# Side-chain changes at a nanobody–thioredoxin interface

Target, thioredoxin from a Candidatus Saccharibacteria bacterium (possibly a single domain): MKLVILYRPLSEHGSKTEEFMREYRRIYPESKIEVIEIDTREGMAMASLYDVVQYPAILALRTDGSVADIWQGDNFPLMQEVLATTRT

Starting nanobody (VHH): EVQLLESGGGLVQPGGSLRLSCAASGRALSDYSVGWFRQAPGKGREFVATISSGEGTTYYGDSVKGRFTISRDNSKNTAYLQMNSLRAEDTAVYYCAATLLIILSASSSRLYDYWGQGTQVTVSS

The two are predicted to dock like this:
Amino acid sequence: MKLVILYRPLSEHGSKTEEFMREYRRIYPESKIEVIEIDTREGMAMASLYDVVQYPAILALRTDGSVADIWQGDNFPLMQEVLATTRT
Amino acid sequence: EVQLLESGGGLVQPGGSLRLSCAASGRALSDYSVGWFRQAPGKGREFVATISSGEGTTYYGDSVKGRFTISRDNSKNTAYLQMNSLRAEDTAVYYCAATLLIILSASSSRLYDYWGQGTQVTVSS
């Protein structure tokens, strides 16, 4: 399982998103967290591939690349919600 | 903890080239995304380039794209920044930084946990 984070670091949610990544990494030191700024060619390509339309966005991807869950929009998910998905 | 040491800075004429090195110790650099940042006197820290852990995806700041190349040699536990076509505005202290995050296309210095001491690059005629 890996997380993919699509966000804008200079947005109102940028610092909160970066804090989330730091906290998740503290809980799961072996985790794979990919980080992409949405206003890049790479970010727009990733958003199109997974139909992400709101930011920040957190994608939980299985090792085969399938989507386990997606959280997107102004209501940033609680750590407990993400952990419940990635622990299974 | 990974420890980082930059080297290769110096004085160079406009249009010249330098290659910076970021030697890692304590941990294998292959586990980290490596970024280069720079800070000119009286200015904030500016993103230069990053190379991701894993597949080694590179991403460059607009001001250096096409002139600078980031790379790594995991057998030497070292990352590099090749700087070509140098300009006066490239004068800065250059820092390498590392994170366990897989940085594909991001420029925020807040994403990086480990930092070197910096190496001075001066481009002057």

The site centers on a target strand, K32 to E37. Beside it lie a helix bearing E18, M21, R22 and R25, a patch formed by Y7, P9 and L10, and the stretch from T40 to M46. The binder engages mainly through CDR3, whose backbone pairs with the strand. Numbering is sequential along each chain and follows no antibody scheme.

All structures and binding changes are computed, not measured in the lab. Each mutant is made from and compared with the template, the best design up to that point.

## The target strand and its T40 end

The first mutant is E55→T + S105→A. Binder E55, in CDR2, has no stable contact, while S105 hydrogen-bonds to target T40 and the E37 backbone and rests against E42. In the prediction, the pair looks neutral, and the template stays. T55 remains unengaged, and A105 keeps all but the T40 hydrogen bond, suggesting that the hydroxyl is dispensable.

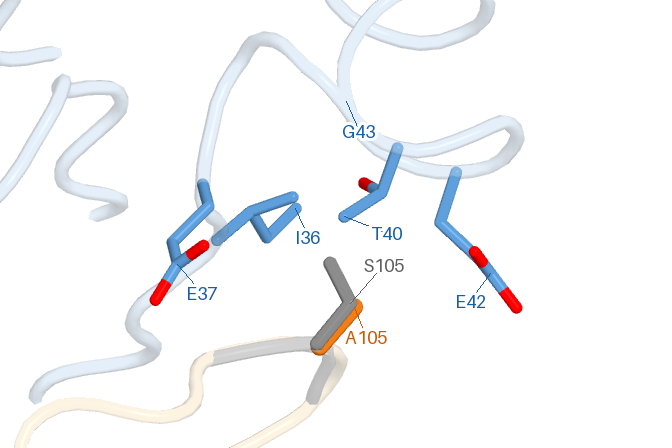
S105→A near target E37, T40 and E42, with the old side chain gray, the new one orange and target residues blue. Here and below, any dashes link polar atoms that lie close in one sampled model; the text follows the consensus of the predictions, so the two can differ.

I102→T replaces a side chain lying across target K32, I33 and E34. The change is a predicted downgrade and is dropped. Threonine preserves the backbone hydrogen bonds to I33 and V35, but its side chain reaches only E34. Branching near the backbone is apparently insufficient without isoleucine's nonpolar reach.

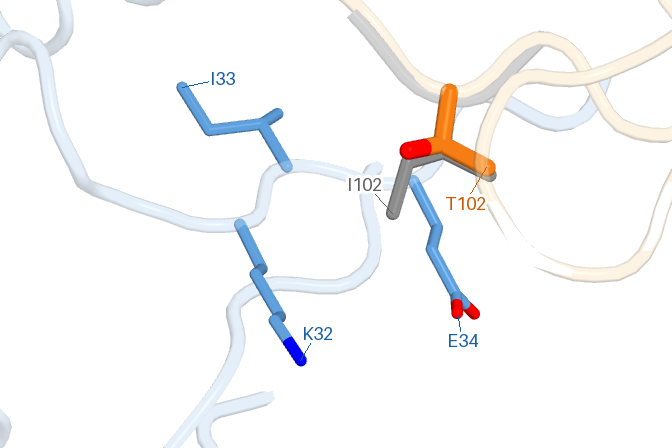
I102→T beside target K32, I33 and E34.

S105→T + S108→Y alters the serines that hydrogen-bond to target T40 and E18, respectively. The model indicates impaired binding, so the template stands. T105 still bonds to T40, whereas Y108 trades E18 for contact with P9 and L10. Binder R110 and L111 also lose packing, so the bulky ring may displace the loop, although neither change is isolated.

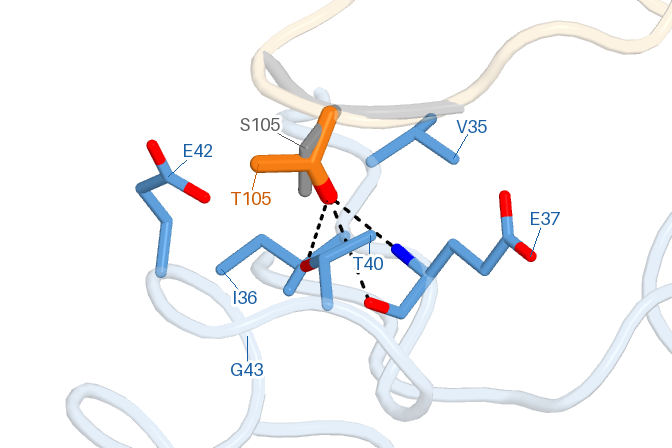
S105→T near target E37, T40 and E42.

S105→D + S108→Y changes the same two serines. The predicted grip is far looser, and the mutant is discarded. Y108 again meets P9 and L10, while binder R110 and Y59 lose their contacts with P9 and T40, respectively. Only position 105 differs from the previous mutant, so the extra penalty plausibly comes from placing a carboxylate near target E37 and E42.

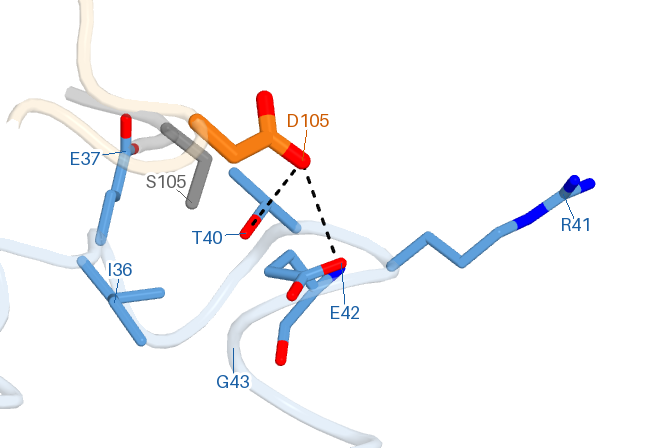
S105→D near target E37, T40 and E42.

T99→D + A106→Y replaces a threonine that grazes target R25 and an alanine resting on E37. It pushes predicted binding sharply downward and is not kept. D99 gains a salt bridge to R25, and Y106 contacts Y7, P9, V35 and E37, but binder Y59, I103 and S105 each lose an interaction. The ring may wedge the loop out of place, canceling any benefit from the new contacts.

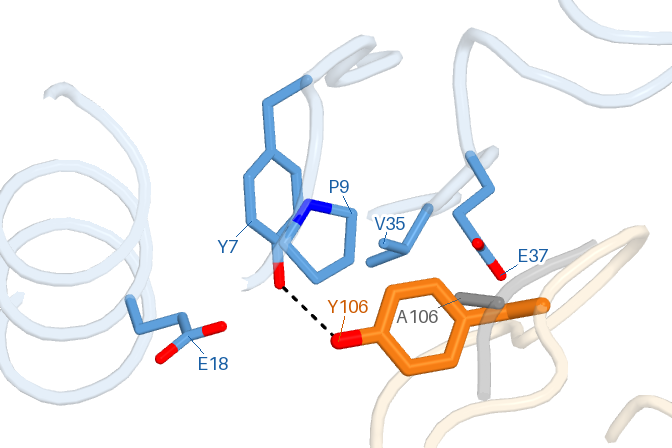
A106→Y among target Y7, P9, V35 and E37.

## Contacts on and beside the strand

In L100→T + S108→N, the original leucine only brushes target R25, and the serine bonds to E18. The mutant is predicted to be the stronger binder and becomes the template. T100 hydrogen-bonds to R25. N108 retains E18, touches P9 and bonds to E37 through its backbone. Compact polar groups seem to suit these charged neighbors, though the credit cannot be divided.

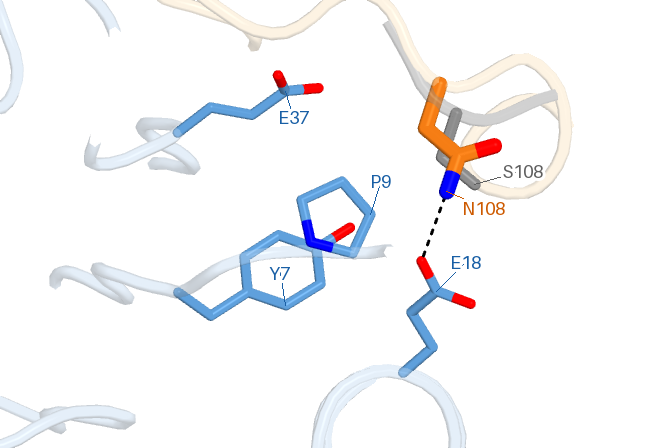
S108→N among target Y7, P9, E18 and E37.

I102→L swaps isomers at a residue that, in this template, contacts target I33 and E34. It looks like a large step backward in the model, and isoleucine stays. Leucine keeps the backbone pairing but loses side-chain contact with I33. Since size and hydrophobicity hardly change, shape probably matters.

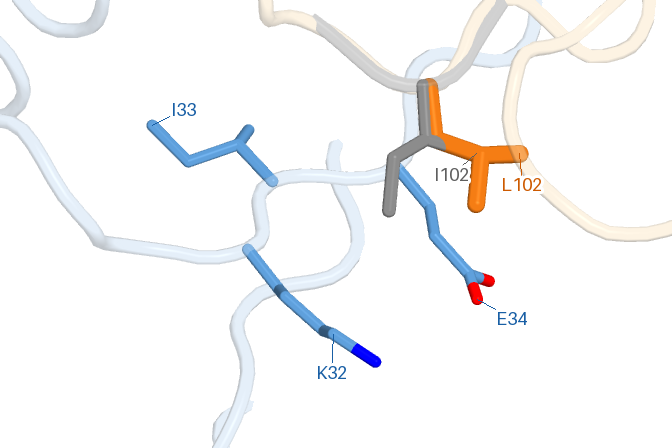
I102→L beside target K32, I33 and E34.

I102→E + N108→R changes that isoleucine along with the asparagine contacting target P9, E18 and E37. The pair is a major predicted downgrade and is dropped. E102 sits close to the like-charged E34, while R108 lies against P9 and L10 without bonding to E18 or E37. Both repulsion and lost hydrogen bonds could contribute.

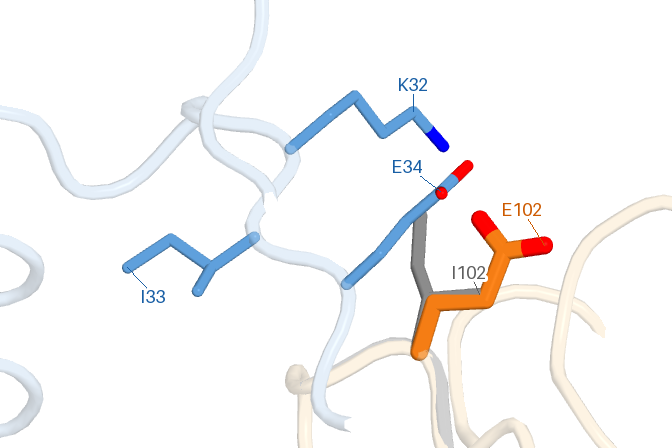
I102→E beside target K32, I33 and E34.

S105→A + A106→G trims the serine bonded to target T40 and the alanine against E37. Modelled binding improves, and both changes enter the template. A105 adds contact with I36, while G106 scarcely meets E37. Binder N108 gains a hydrogen bond to Y7 and Y59 reaches E42, though a few other contacts lapse. Glycine may let the loop settle closer. The earlier neutral mutant containing A105 hints at this, but it had a different background.

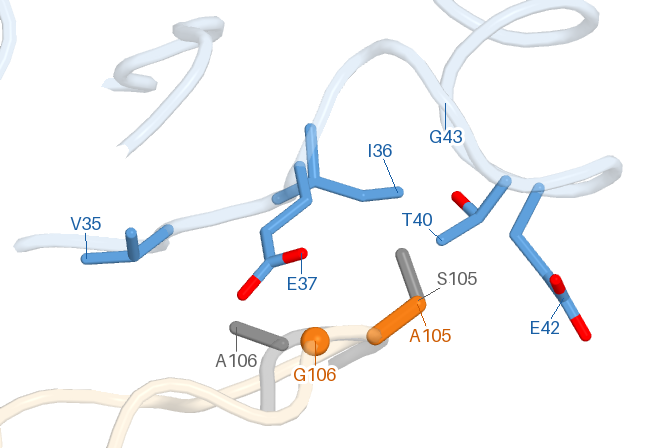
S105→A + A106→G near target I36, E37, T40 and E42.

## The helix–strand groove and its surroundings

L101→F enlarges the residue seated among target M21, R25, I33 and V35. The computed grip is tighter, and the change is carried forward. F101 keeps those contacts and adds R22, while binder I103, R110 and L111 gain interactions with V35, R22 and M21, respectively. The ring likely fills the groove between helix and strand more completely.

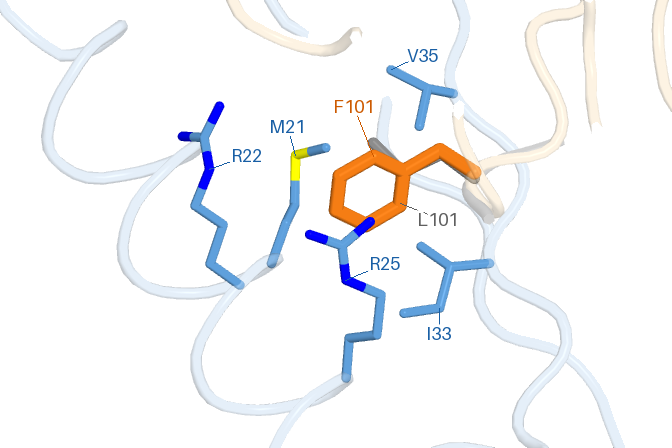
L101→F among target M21, R22, R25, I33 and V35.

A105→I enlarges a side chain touching target I36, T40 and E42. Predicted binding barely moves, so alanine remains. I105 extends to G43 and M46, and binder K65 forms a salt bridge with E42, but contacts with T40 and Y7 are lost. The gains and losses appear to offset each other.

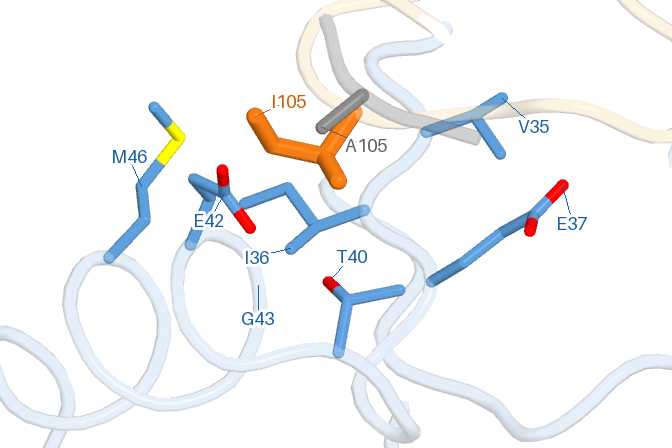
A105→I near target I36, E42, G43 and M46.

F101→Y + I102→L alters the ring in the groove and the isoleucine spanning target K32 to E34. The model ranks this mutant as the weaker binder, and the template holds. Y101 bonds to the R22 backbone, while binder R110 loses its bond to that residue. L102 packs only against E34. Leucine was unfavorable alone, so tyrosine's own effect is unresolved.

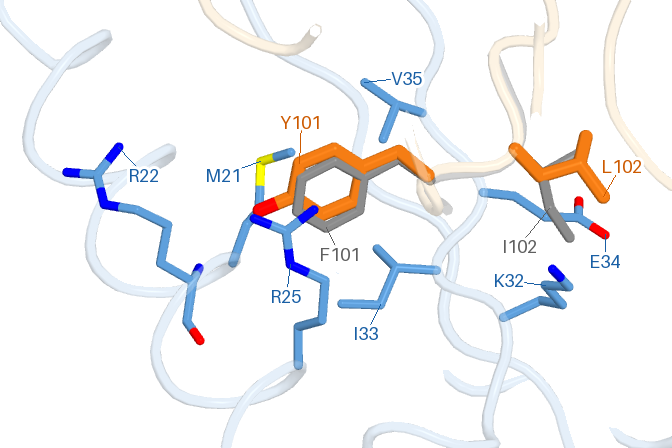
F101→Y + I102→L near target M21, R22, R25 and K32 to V35.

## Charged residues and the loop's flanks

I102→K + R110→E replaces the same isoleucine and an arginine that salt-bridges target E18 and bonds to P9 and R22. In the prediction this looks like a step backward, and it is not retained. K102 forms a salt bridge with E34 but gives up packing against K32 and I33, and E110 hardly engages the helix. The new ion pair apparently cannot repay these losses.

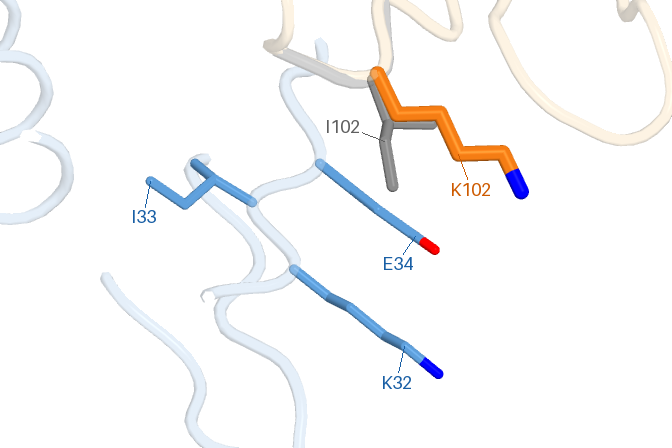
I102→K beside target K32, I33 and E34.

I102→A + D113→H removes the isoleucine spanning target K32 to E34 and the aspartate paired with R25. The result is a steep predicted downgrade, leaving the template unchanged. A102 packs against E34 alone, H113 merely skims R22, and binder R110 and L111 lose helix contacts. Weakened attachment to both strand and helix is a likely cause.

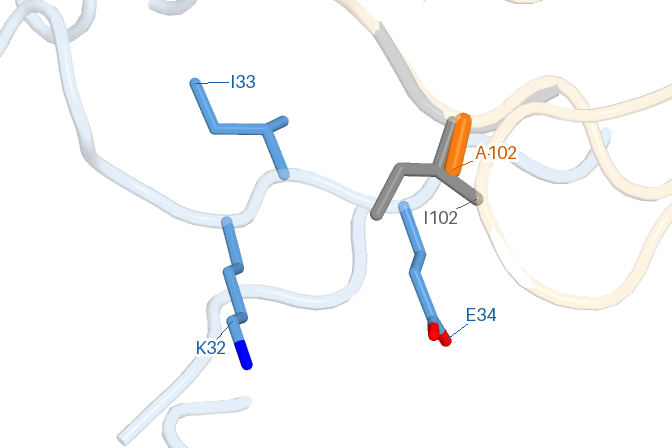
I102→A beside target K32, I33 and E34.

L104→R + R110→H changes a leucine lying on target E34 and I36 and the arginine paired with E18. Computed binding is impaired, and the mutant is set aside. R104 keeps leucine's contacts and adds a salt bridge to E34, while H110 retains only the backbone bond to R22. Losing E18 and P9 is a plausible cause, though a cost from R104 cannot be excluded.

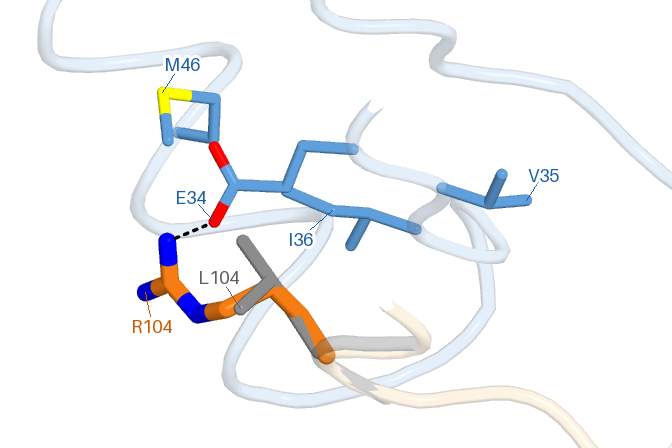
L104→R near target E34, V35, I36 and M46.

T99→W + G106→L adds bulk at two positions that only graze target R25 and E37, respectively. The predicted grip is much looser, and the template stays. The model cannot place this mutant reliably, so contacts offer no explanation. Crowding at 106 would agree with the earlier tyrosine mutant, but both mutants also alter position 99.

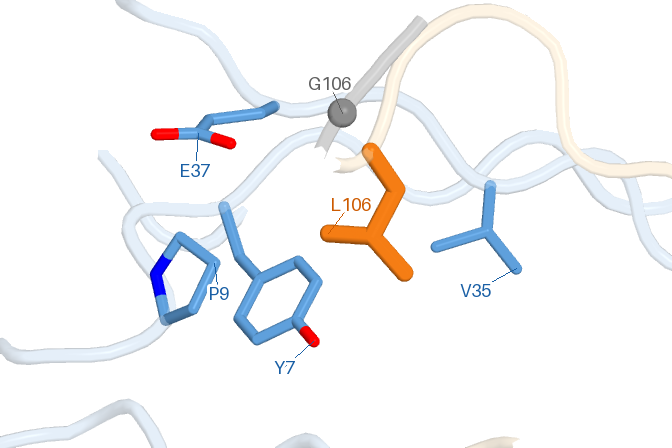
G106→L near target Y7, P9, V35 and E37.

## What the target favors

The best design carries L100→T + L101→F + S105→A + A106→G + S108→N. It has a confidently modelled interface and is predicted to bind far better than the starting nanobody.

Final sequence: EVQLLESGGGLVQPGGSLRLSCAASGRALSDYSVGWFRQAPGKGREFVATISSGEGTTYYGDSVKGRFTISRDNSKNTAYLQMNSLRAEDTAVYYCAATTFIILAGSNSRLYDYWGQGTQVTVSS

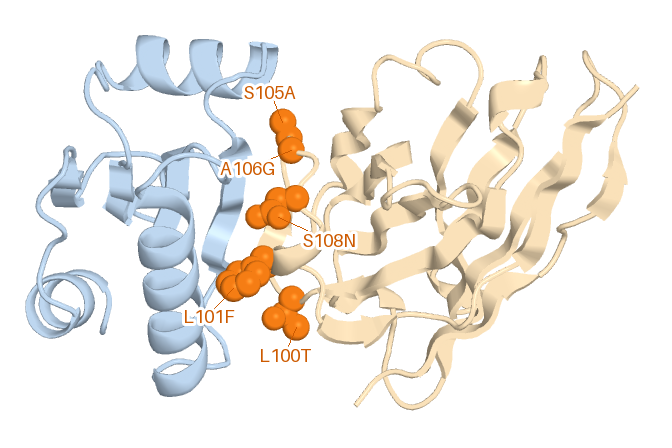
The final complex, with the target pale blue, the binder pale orange and side chains that differ from the start as orange spheres.

The predictions favor a CDR3 backbone paired with target I33, V35 and E37, and phenylalanine at binder position 101 in the groove by M21. Isoleucine is preferred at 102, where every replacement tried loses packing and appears in a mutant predicted to be weaker.

Evidence elsewhere comes mostly from paired changes. It favors compact polar side chains at 100 and 108, facing target R25 and E18, and glycine at 106. Position 105 accepts alanine or isoleucine. Binder R110 and D113 are best kept for their salt bridges to E18 and R25, and nothing tested improves on L104 against I36.

The predictions discourage acidic side chains at 102 and 105, near the target's glutamates, and bulky ones at 106 and 108. They also discourage giving up an established contact to gain a salt bridge with target E34.